Researcher: A glutamate stands out at this helical site, a charge set beside leucine, isoleucine and alanine. The target is a 4'-phosphopantetheinyl transferase domain-containing protein from Liquorilactobacillus, possibly just one domain of it, and the binder is an antibody Fv.

Target: MPLKVGVDLVTTARVKPLIDNQLAGFLQQFTANEQLEAAHCHDELLYFTERFAAKEAVLKSLNILIKREFFVEIETLNNGFGKPVPHISGSVKEIFTGKKLQQLDLSLSYENGFVIAIAVVN

Starting design: VH: EVQLVESGGGLVKPGGSLRLSCAASGFFFNLYIMHWVRQAPGKGLEWVSSIDPDGTNTYYADSVKGRFTISRDNSGNSLFLQMNSLRVEDTAVYYCARGVDLSSGSNEGDEILNWGQGTLVTVSS VL: QSVLTQTPSASGTPGQRVTISCSGSRSNIGSYSVYWFQQFPGAAPQLLIYRNNERDSGVPARFSGSKSDTSASLAISGLRSEDEAHYYCAAYDSSTNSVVFGGGTKVTVL

Computed backbone of the complex, before any changes:
Amino acid sequence: MPLKVGVDLVTTARVKPLIDNQLAGFLQQFTANEQLEAAHCHDELLYFTERFAAKEAVLKSLNILIKREFFVEIETLNNGFGKPVPHISGSVKEIFTGKKLQQLDLSLSYENGFVIAIAVVN
Amino acid sequence: EVQLVESGGGLVKPGGSLRLSCAASGFFFNLYIMHWVRQAPGKGLEWVSSIDPDGTNTYYADSVKGRFTISRDNSGNSLFLQMNSLRVEDTAVYYCARGVDLSSGSNEGDEILNWGQGTLVTVSS
Amino acid sequence: QSVLTQTPSASGTPGQRVTISCSGSRSNIGSYSVYWFQQFPGAAPQLLIYRNNERDSGVPARFSGSKSDTSASLAISGLRSEDEAHYYCAAYDSSTNSVVFGGGTKVTVL
Repeated sequence: MPLKVGVDLVTTARVKPLIDNQLAGFLQQFTANEQLEAAHCHDELLYFTERFAAKEAVLKSLNILIKREFFVEIETLNNGFGKPVPHISGSVKEIFTGKKLQQLDLSLSYENGFVIAIAVVN
Repeated sequence: EVQLVESGGGLVKPGGSLRLSCAASGFFFNLYIMHWVRQAPGKGLEWVSSIDPDGTNTYYADSVKGRFTISRDNSGNSLFLQMNSLRVEDTAVYYCARGVDLSSGSNEGDEILNWGQGTLVTVSS
Repeated sequence: QSVLTQTPSASGTPGQRVTISCSGSRSNIGSYSVYWFQQFPGAAPQLLIYRNNERDSGVPARFSGSKSDTSASLAISGLRSEDEAHYYCAAYDSSTNSVVFGGGTKVTVL
């Protein structure tokens, strides 16, 4: 099975107005666990920007049209060592298993207001 | 760093009124449910009131309904509690608290994560 | 009266394990996450455990939480004199649409 890769680049400047304007659809794109983890972070803006980029990267790796209703089905939480670990559910998981994929991994990096997310599936 | 600073406590006679304020910083205030929780001297914690992130829904303990009003100013990062018809049993330290509203469609519920240092309200004749 | 029931006190000698229980109902602990707060004399409560068993930042590993059915427990292993405080459990309660608290447990280090 060849590897599939999705990459996304998101600026904190793009996400900040979504938070500042308290857009109802924004928070609904994040799971309860992600919202709780954000509340515990020192840098909320970076946290939300990272998870936003992660969701887009995963969808791109699956060659799925990016739609906001899919975002809550792609959850990324930090493990006990601070590593972001992705989990998928719902329609996205059905597509993942329907493509006979078995593994999903994710890497995040940021610098100077830019977040990059890389999702790898096989 | 999350900071919550209460003010407006003091001594007031039964039947009087008092307005508490809480100044918030270090987080996006408009994203979080806010609570007032009180603690009578030598007693445990008692939830008083909550307000949704956008201010659309408010919730009150039965003991304060009709007498207390919670409000928020999201542009000013401030939470308020208007207390009317005060009684001796309202004597307590009042804490401002930040929560996450996870009750809708979730097994997490509303949760309190951060507390201010409290402001003392004494109701005495 | 507190909605959640805690034993008022618990004690141990340094190095011992102390367990604090918190009893609720289907409308609170049975359906929603349990939170634990530590409160030192004269100070505000501080978050200790959230989501039943997750330690807040900076909380030592000797603190652990668990939940079964409508009851929750906080355990302090390797008890230290600095653990002497009041401990409160809390949970959301769907019947009142509010956060409910236990009555608190004073932990004494002998």

Modeller: Every structure and outcome here comes from prediction, with no affinity measured. H: and L: mark the antibody's heavy and light chains, each numbered sequentially, and unprefixed residues are the target's. That glutamate is E44. CDR-H1 lies against it and I19, while CDR-H3 and CDR-L2 cover the stretch from A32 to H40.

Researcher: Does H:F28Y undermine what the starting design does well?

Modeller: Yes, it is predicted to undermine it severely. H:F28 rests against I19, E44 and L45, and its backbone hydrogen-bonds to E44. Tyrosine adds only a hydroxyl, yet the variant cannot be placed reliably, so its contacts offer no explanation. The starting design remains the parent, the best so far, on which each trial builds.

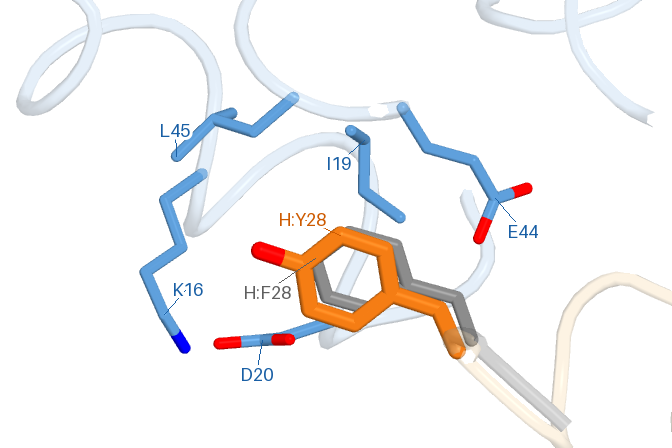
H:F28Y is laid onto the parent's pose near K16, I19, D20, E44 and L45, with the old side chain gray, the new one orange and target residues blue. Only one of the repeated predictions is pictured each time, with dashes for its possible hydrogen bonds; a bond that most other predictions lack is treated as absent in the text.

Researcher: Does H:D110I disrupt association with the target?

Modeller: No, predicted association is greatly promoted, and this becomes the parent. Neither residue at this CDR-H3 position touches the target steadily. Elsewhere, H:L102 gains Q35, while H:N30 stops packing against Q22 and H:L113 leaves L36. Removing a charge may help the loop settle, but the contacts don't establish that.

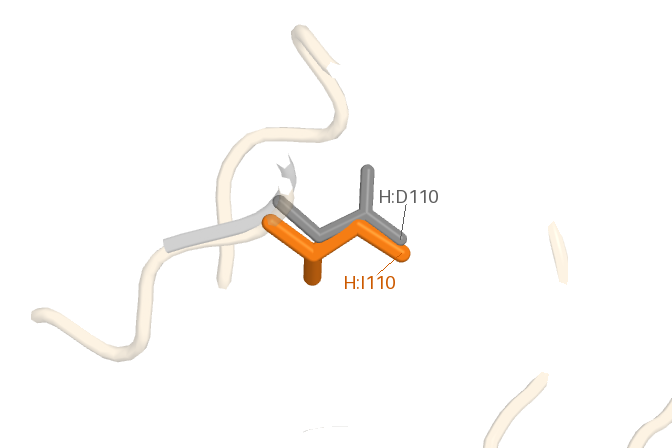
H:D110I is shown with no target residue close enough to draw.

Researcher: How should H:F27R rank against the parent?

Modeller: Far below it in predicted binding, so H:F27 stays. This CDR-H1 phenylalanine only grazes E44, yet with arginine no dependable pose emerges. The ring may support the loop's shape.

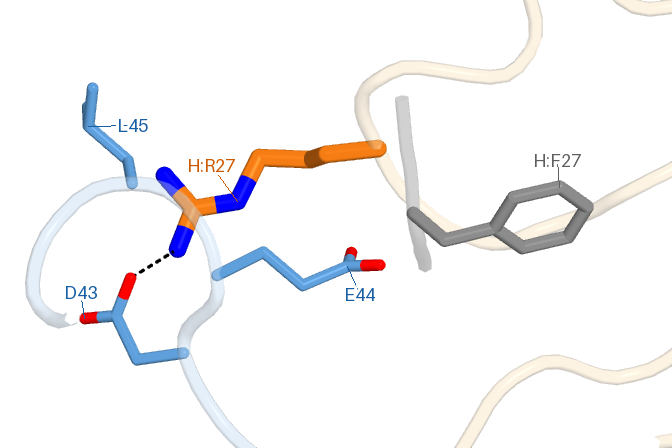
H:F27R is shown near D43, E44 and L45.

Researcher: Does H:F28Y+H:N30K+L:D56F undermine the parent's hold?

Modeller: No, it is predicted to build on it, and all three substitutions carry forward. H:Y28 keeps the contacts with I19, E44 and L45, and hydrogen-bonds to K16 and D20. H:K30 trades asparagine's hydrogen bonds with I19, D20 and Q22 for a salt bridge to D20. In CDR-L2, L:F56 lies against H40, which the aspartate by now hardly reached. H:P53 also gains L23, H:V100 gains L36, and H:L31 exchanges L27 for E44.

No single substitution can take the credit. Since H:F28Y fared badly alone in the starting design, its value seems to depend on context.

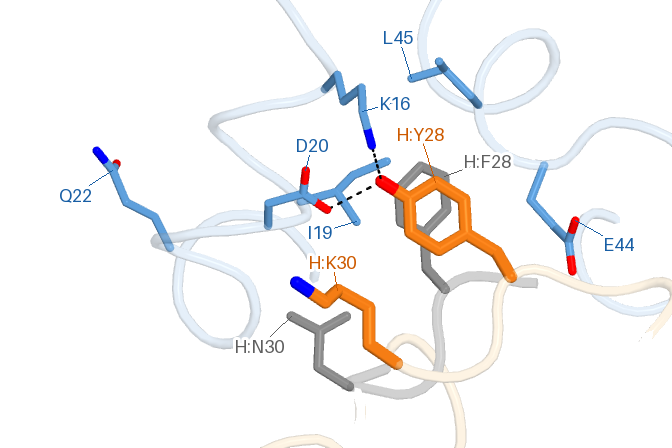
H:F28Y and H:N30K are shown with K16, I19, D20, Q22, E44 and L45.

Researcher: Does H:E111L disrupt association?

Modeller: No, modelled association is promoted, making this the parent. The CDR-H3 glutamate only brushes L36, whereas leucine packs against it, although H:V100 loses that contact. A nonpolar side chain plausibly suits L36 better than a carboxylate does.

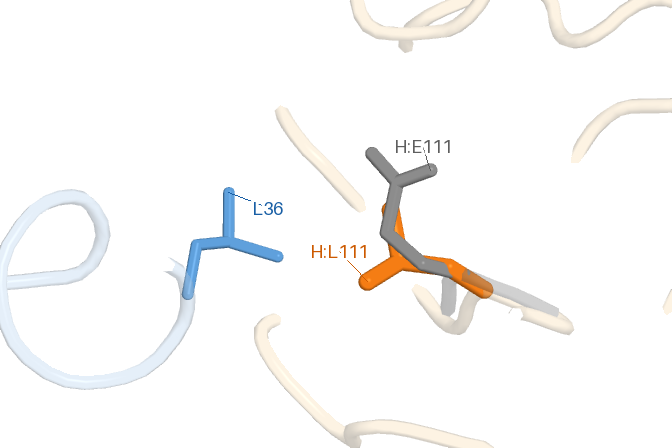
H:E111L is shown beside L36.

Researcher: Where should H:R98L rank?

Modeller: Below the parent in predicted binding, so arginine stays. From the base of CDR-H3, H:R98 touches A39 and hydrogen-bonds to its backbone. Leucine makes no lasting target contact, probably because it is shorter and its side chain cannot donate that bond.

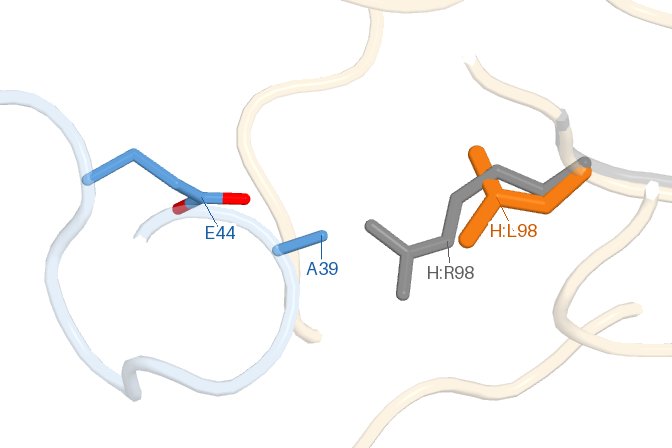
H:R98L is shown near A39 and E44.

Researcher: Does H:Y32Q+L:Y50I+L:R51Y undermine the interface?

Modeller: Yes, the predicted loss is large, and the parent stands. In CDR-H1, H:Y32 packs against A39 and E44 and hydrogen-bonds to E44. In CDR-L2, L:R51 bonds to N33 and leans on L36, while framework L:Y50 just skims H40. The variant has no reliable pose. Two hydrogen-bonding residues change together, so the blame cannot be divided.

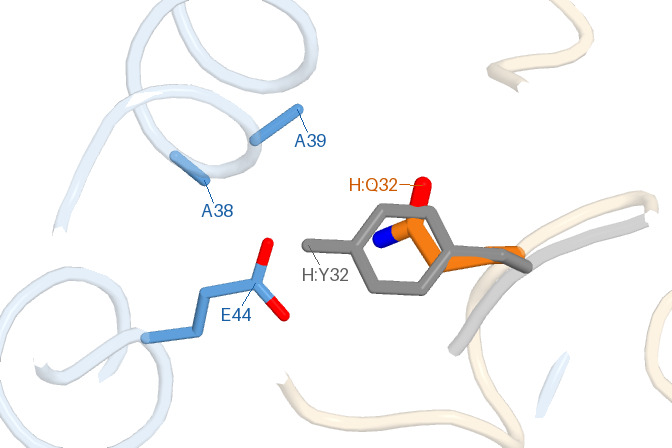
H:Y32Q is shown near A38, A39 and E44.

Researcher: Does H:R98P+H:D101T+H:L102A disrupt association?

Modeller: Yes, computed association is badly disrupted, and none is kept. These CDR-H3 substitutions remove the arginine that bonds to A39, replace an aspartate that scarcely meets Q35, and shorten the leucine covering A32, Q35 and L36. The variant's placement is uncertain. Lost packing could matter, as could proline constraining the loop.

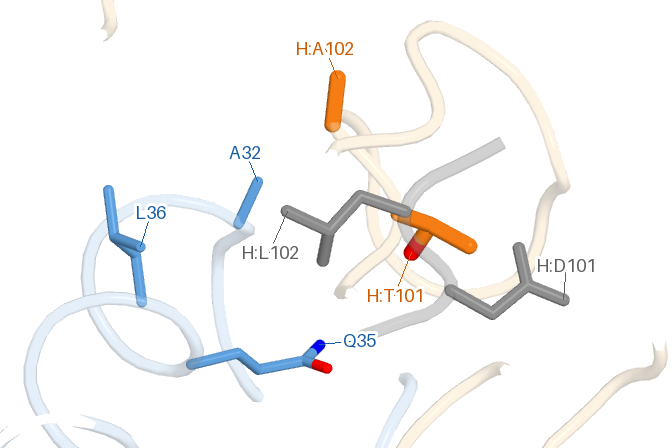
H:L102A and H:D101T are shown with A32, Q35 and L36.

Researcher: How should H:L31T rank?

Modeller: Far below the parent in predicted binding, so leucine stays. H:L31 reaches from CDR-H1 to I19, E44 and F48. Threonine loses all three and touches L23 instead. It is probably too short and polar to fill that largely hydrophobic patch.

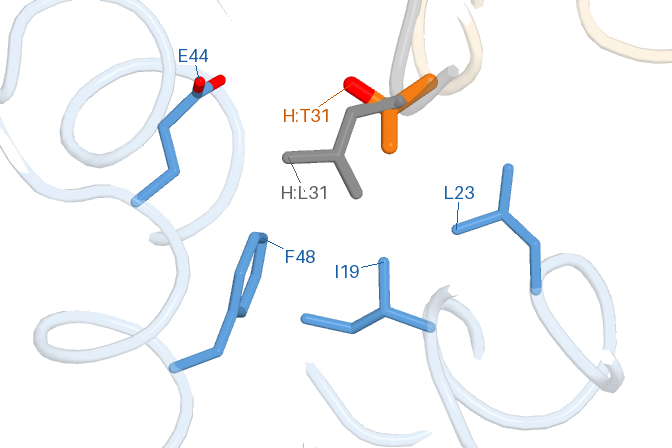
H:L31T is shown with I19, L23, E44 and F48.

Researcher: Does H:Y28F+H:K30H+L:S95R undermine what the parent does well?

Modeller: Yes, it is predicted to undermine it heavily, and the parent is retained. H:F28 preserves the packing but loses the hydrogen bonds to K16 and D20. H:H30 contacts I19, D20 and Q22, with hydrogen bonds to I19 and Q22, but the salt bridge is gone. H:P53 leaves L23, and H:L31 swaps E44 for L27. Neither residue at L:95, in CDR-L3, engages the target steadily. The polar links around D20 look valuable, though this trial does not isolate them.

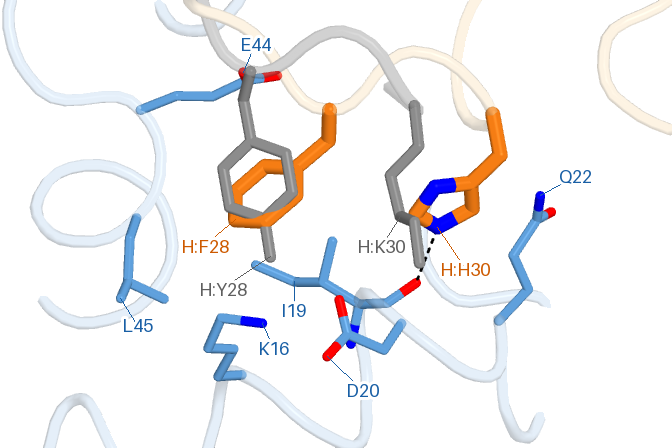
H:Y28F and H:K30H are shown with K16, I19, D20, Q22, E44 and L45.

Researcher: Does H:Y32D+H:P53S+H:S106I disrupt association?

Modeller: Yes, severely in the prediction, so none carries forward. The tyrosine bonded to E44 goes, as does the CDR-H2 proline against L23. H:S106, in CDR-H3, had only a glancing contact with A32. An aspartate near E44 might be repelled, but without a trustworthy pose that remains a guess.

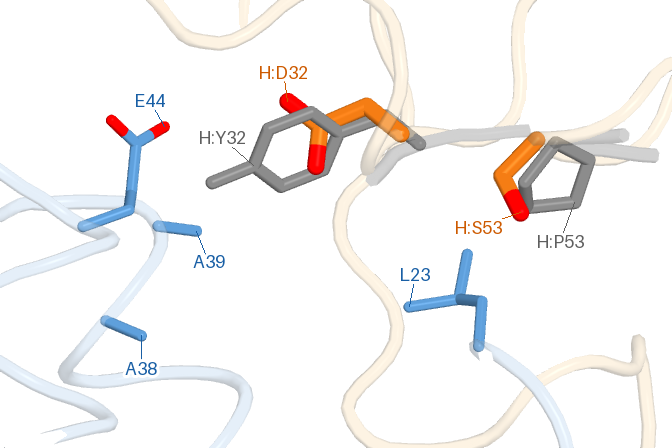
H:Y32D and H:P53S are laid onto the parent's pose near L23, A38, A39 and E44.

Researcher: Where should H:Y28W+H:L113A+L:F56G rank?

Modeller: Far below the parent in expected binding, so the parent holds. Tryptophan is bulkier than H:Y28 and lacks its hydroxyl for K16 and D20, while glycine removes the ring against H40. H:L113, in CDR-H3, is only marginally in touch with A39. No convincing pose forms, and the three effects cannot be separated.

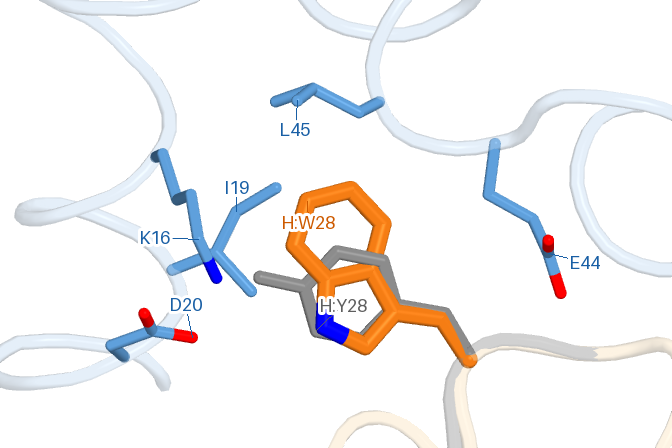
H:Y28W is laid onto the parent's pose near K16, I19, D20, E44 and L45.

Researcher: Does H:S106F undermine the parent's hold?

Modeller: No, it is predicted to keep pace, and the parent stays. Serine hardly reaches A32, while phenylalanine packs against T31 and A32, and H:V100 regains L36. Extra contact at this edge brings no evident gain.

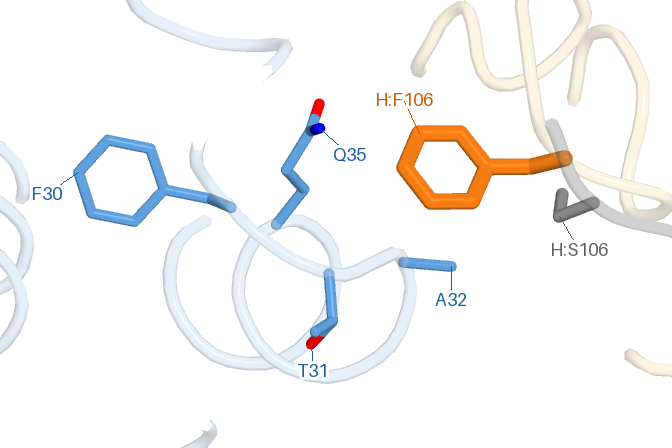
H:S106F is shown near the target's F30, T31, A32 and Q35.

Researcher: Does H:Y32M disrupt association?

Modeller: Yes, predicted association is strongly disrupted, so tyrosine stays. Methionine still packs against A39 and E44, and H:L113 gains H40, but the hydrogen bond to E44 disappears. That suggests packing alone is insufficient here, and that tyrosine's hydroxyl, perhaps held in place by its rigid ring, matters.

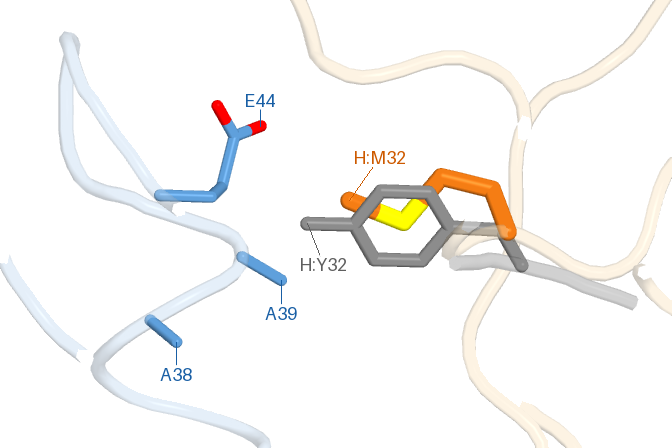
H:Y32M is shown with A38, A39 and E44.

Researcher: Which design comes out best overall?

Modeller: The one carrying H:F28Y+H:N30K+H:D110I+H:E111L+L:D56F. Its predicted binding ranks far above the starting design's, and its interface is modelled with confidence.

Final design: VH: EVQLVESGGGLVKPGGSLRLSCAASGFYFKLYIMHWVRQAPGKGLEWVSSIDPDGTNTYYADSVKGRFTISRDNSGNSLFLQMNSLRVEDTAVYYCARGVDLSSGSNEGILILNWGQGTLVTVSS VL: QSVLTQTPSASGTPGQRVTISCSGSRSNIGSYSVYWFQQFPGAAPQLLIYRNNERFSGVPARFSGSKSDTSASLAISGLRSEDEAHYYCAAYDSSTNSVVFGGGTKVTVL

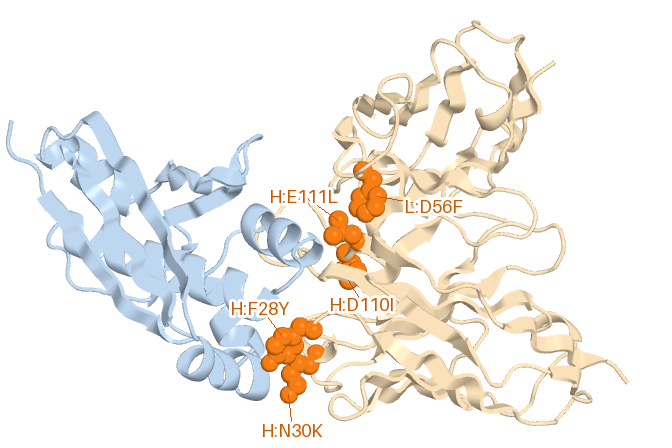
The whole final complex shows the target in pale blue, the binder in pale orange and the side chains that differ from the start as orange spheres.

Researcher: What does this target want from a binder?

Modeller: The predictions favor hydrophobic packing alongside well-placed hydrogen bonds. Single substitutions support tyrosine at H:32 for E44, leucine at H:31 for I19 and F48, arginine at H:98 for the A39 backbone, and leucine at H:111 for L36. Away from the main contacts, they favor phenylalanine at H:27 and isoleucine at H:110.

H:Y28 bonding to K16 and D20, H:K30 pairing with D20, and L:F56 against H40 are favored as a set. H:L102 on A32, Q35 and L36, H:P53 on L23, and L:R51 at N33 complete the interface, though none is tested alone.

The predictions argue against a small polar residue at H:31, losing the hydrogen bonds at H:32 or H:98, arginine at H:27, and acidic residues at H:110 or H:111. They also caution against adopting H:Y28 without its accompanying substitutions, or expecting a gain from added bulk at H:106.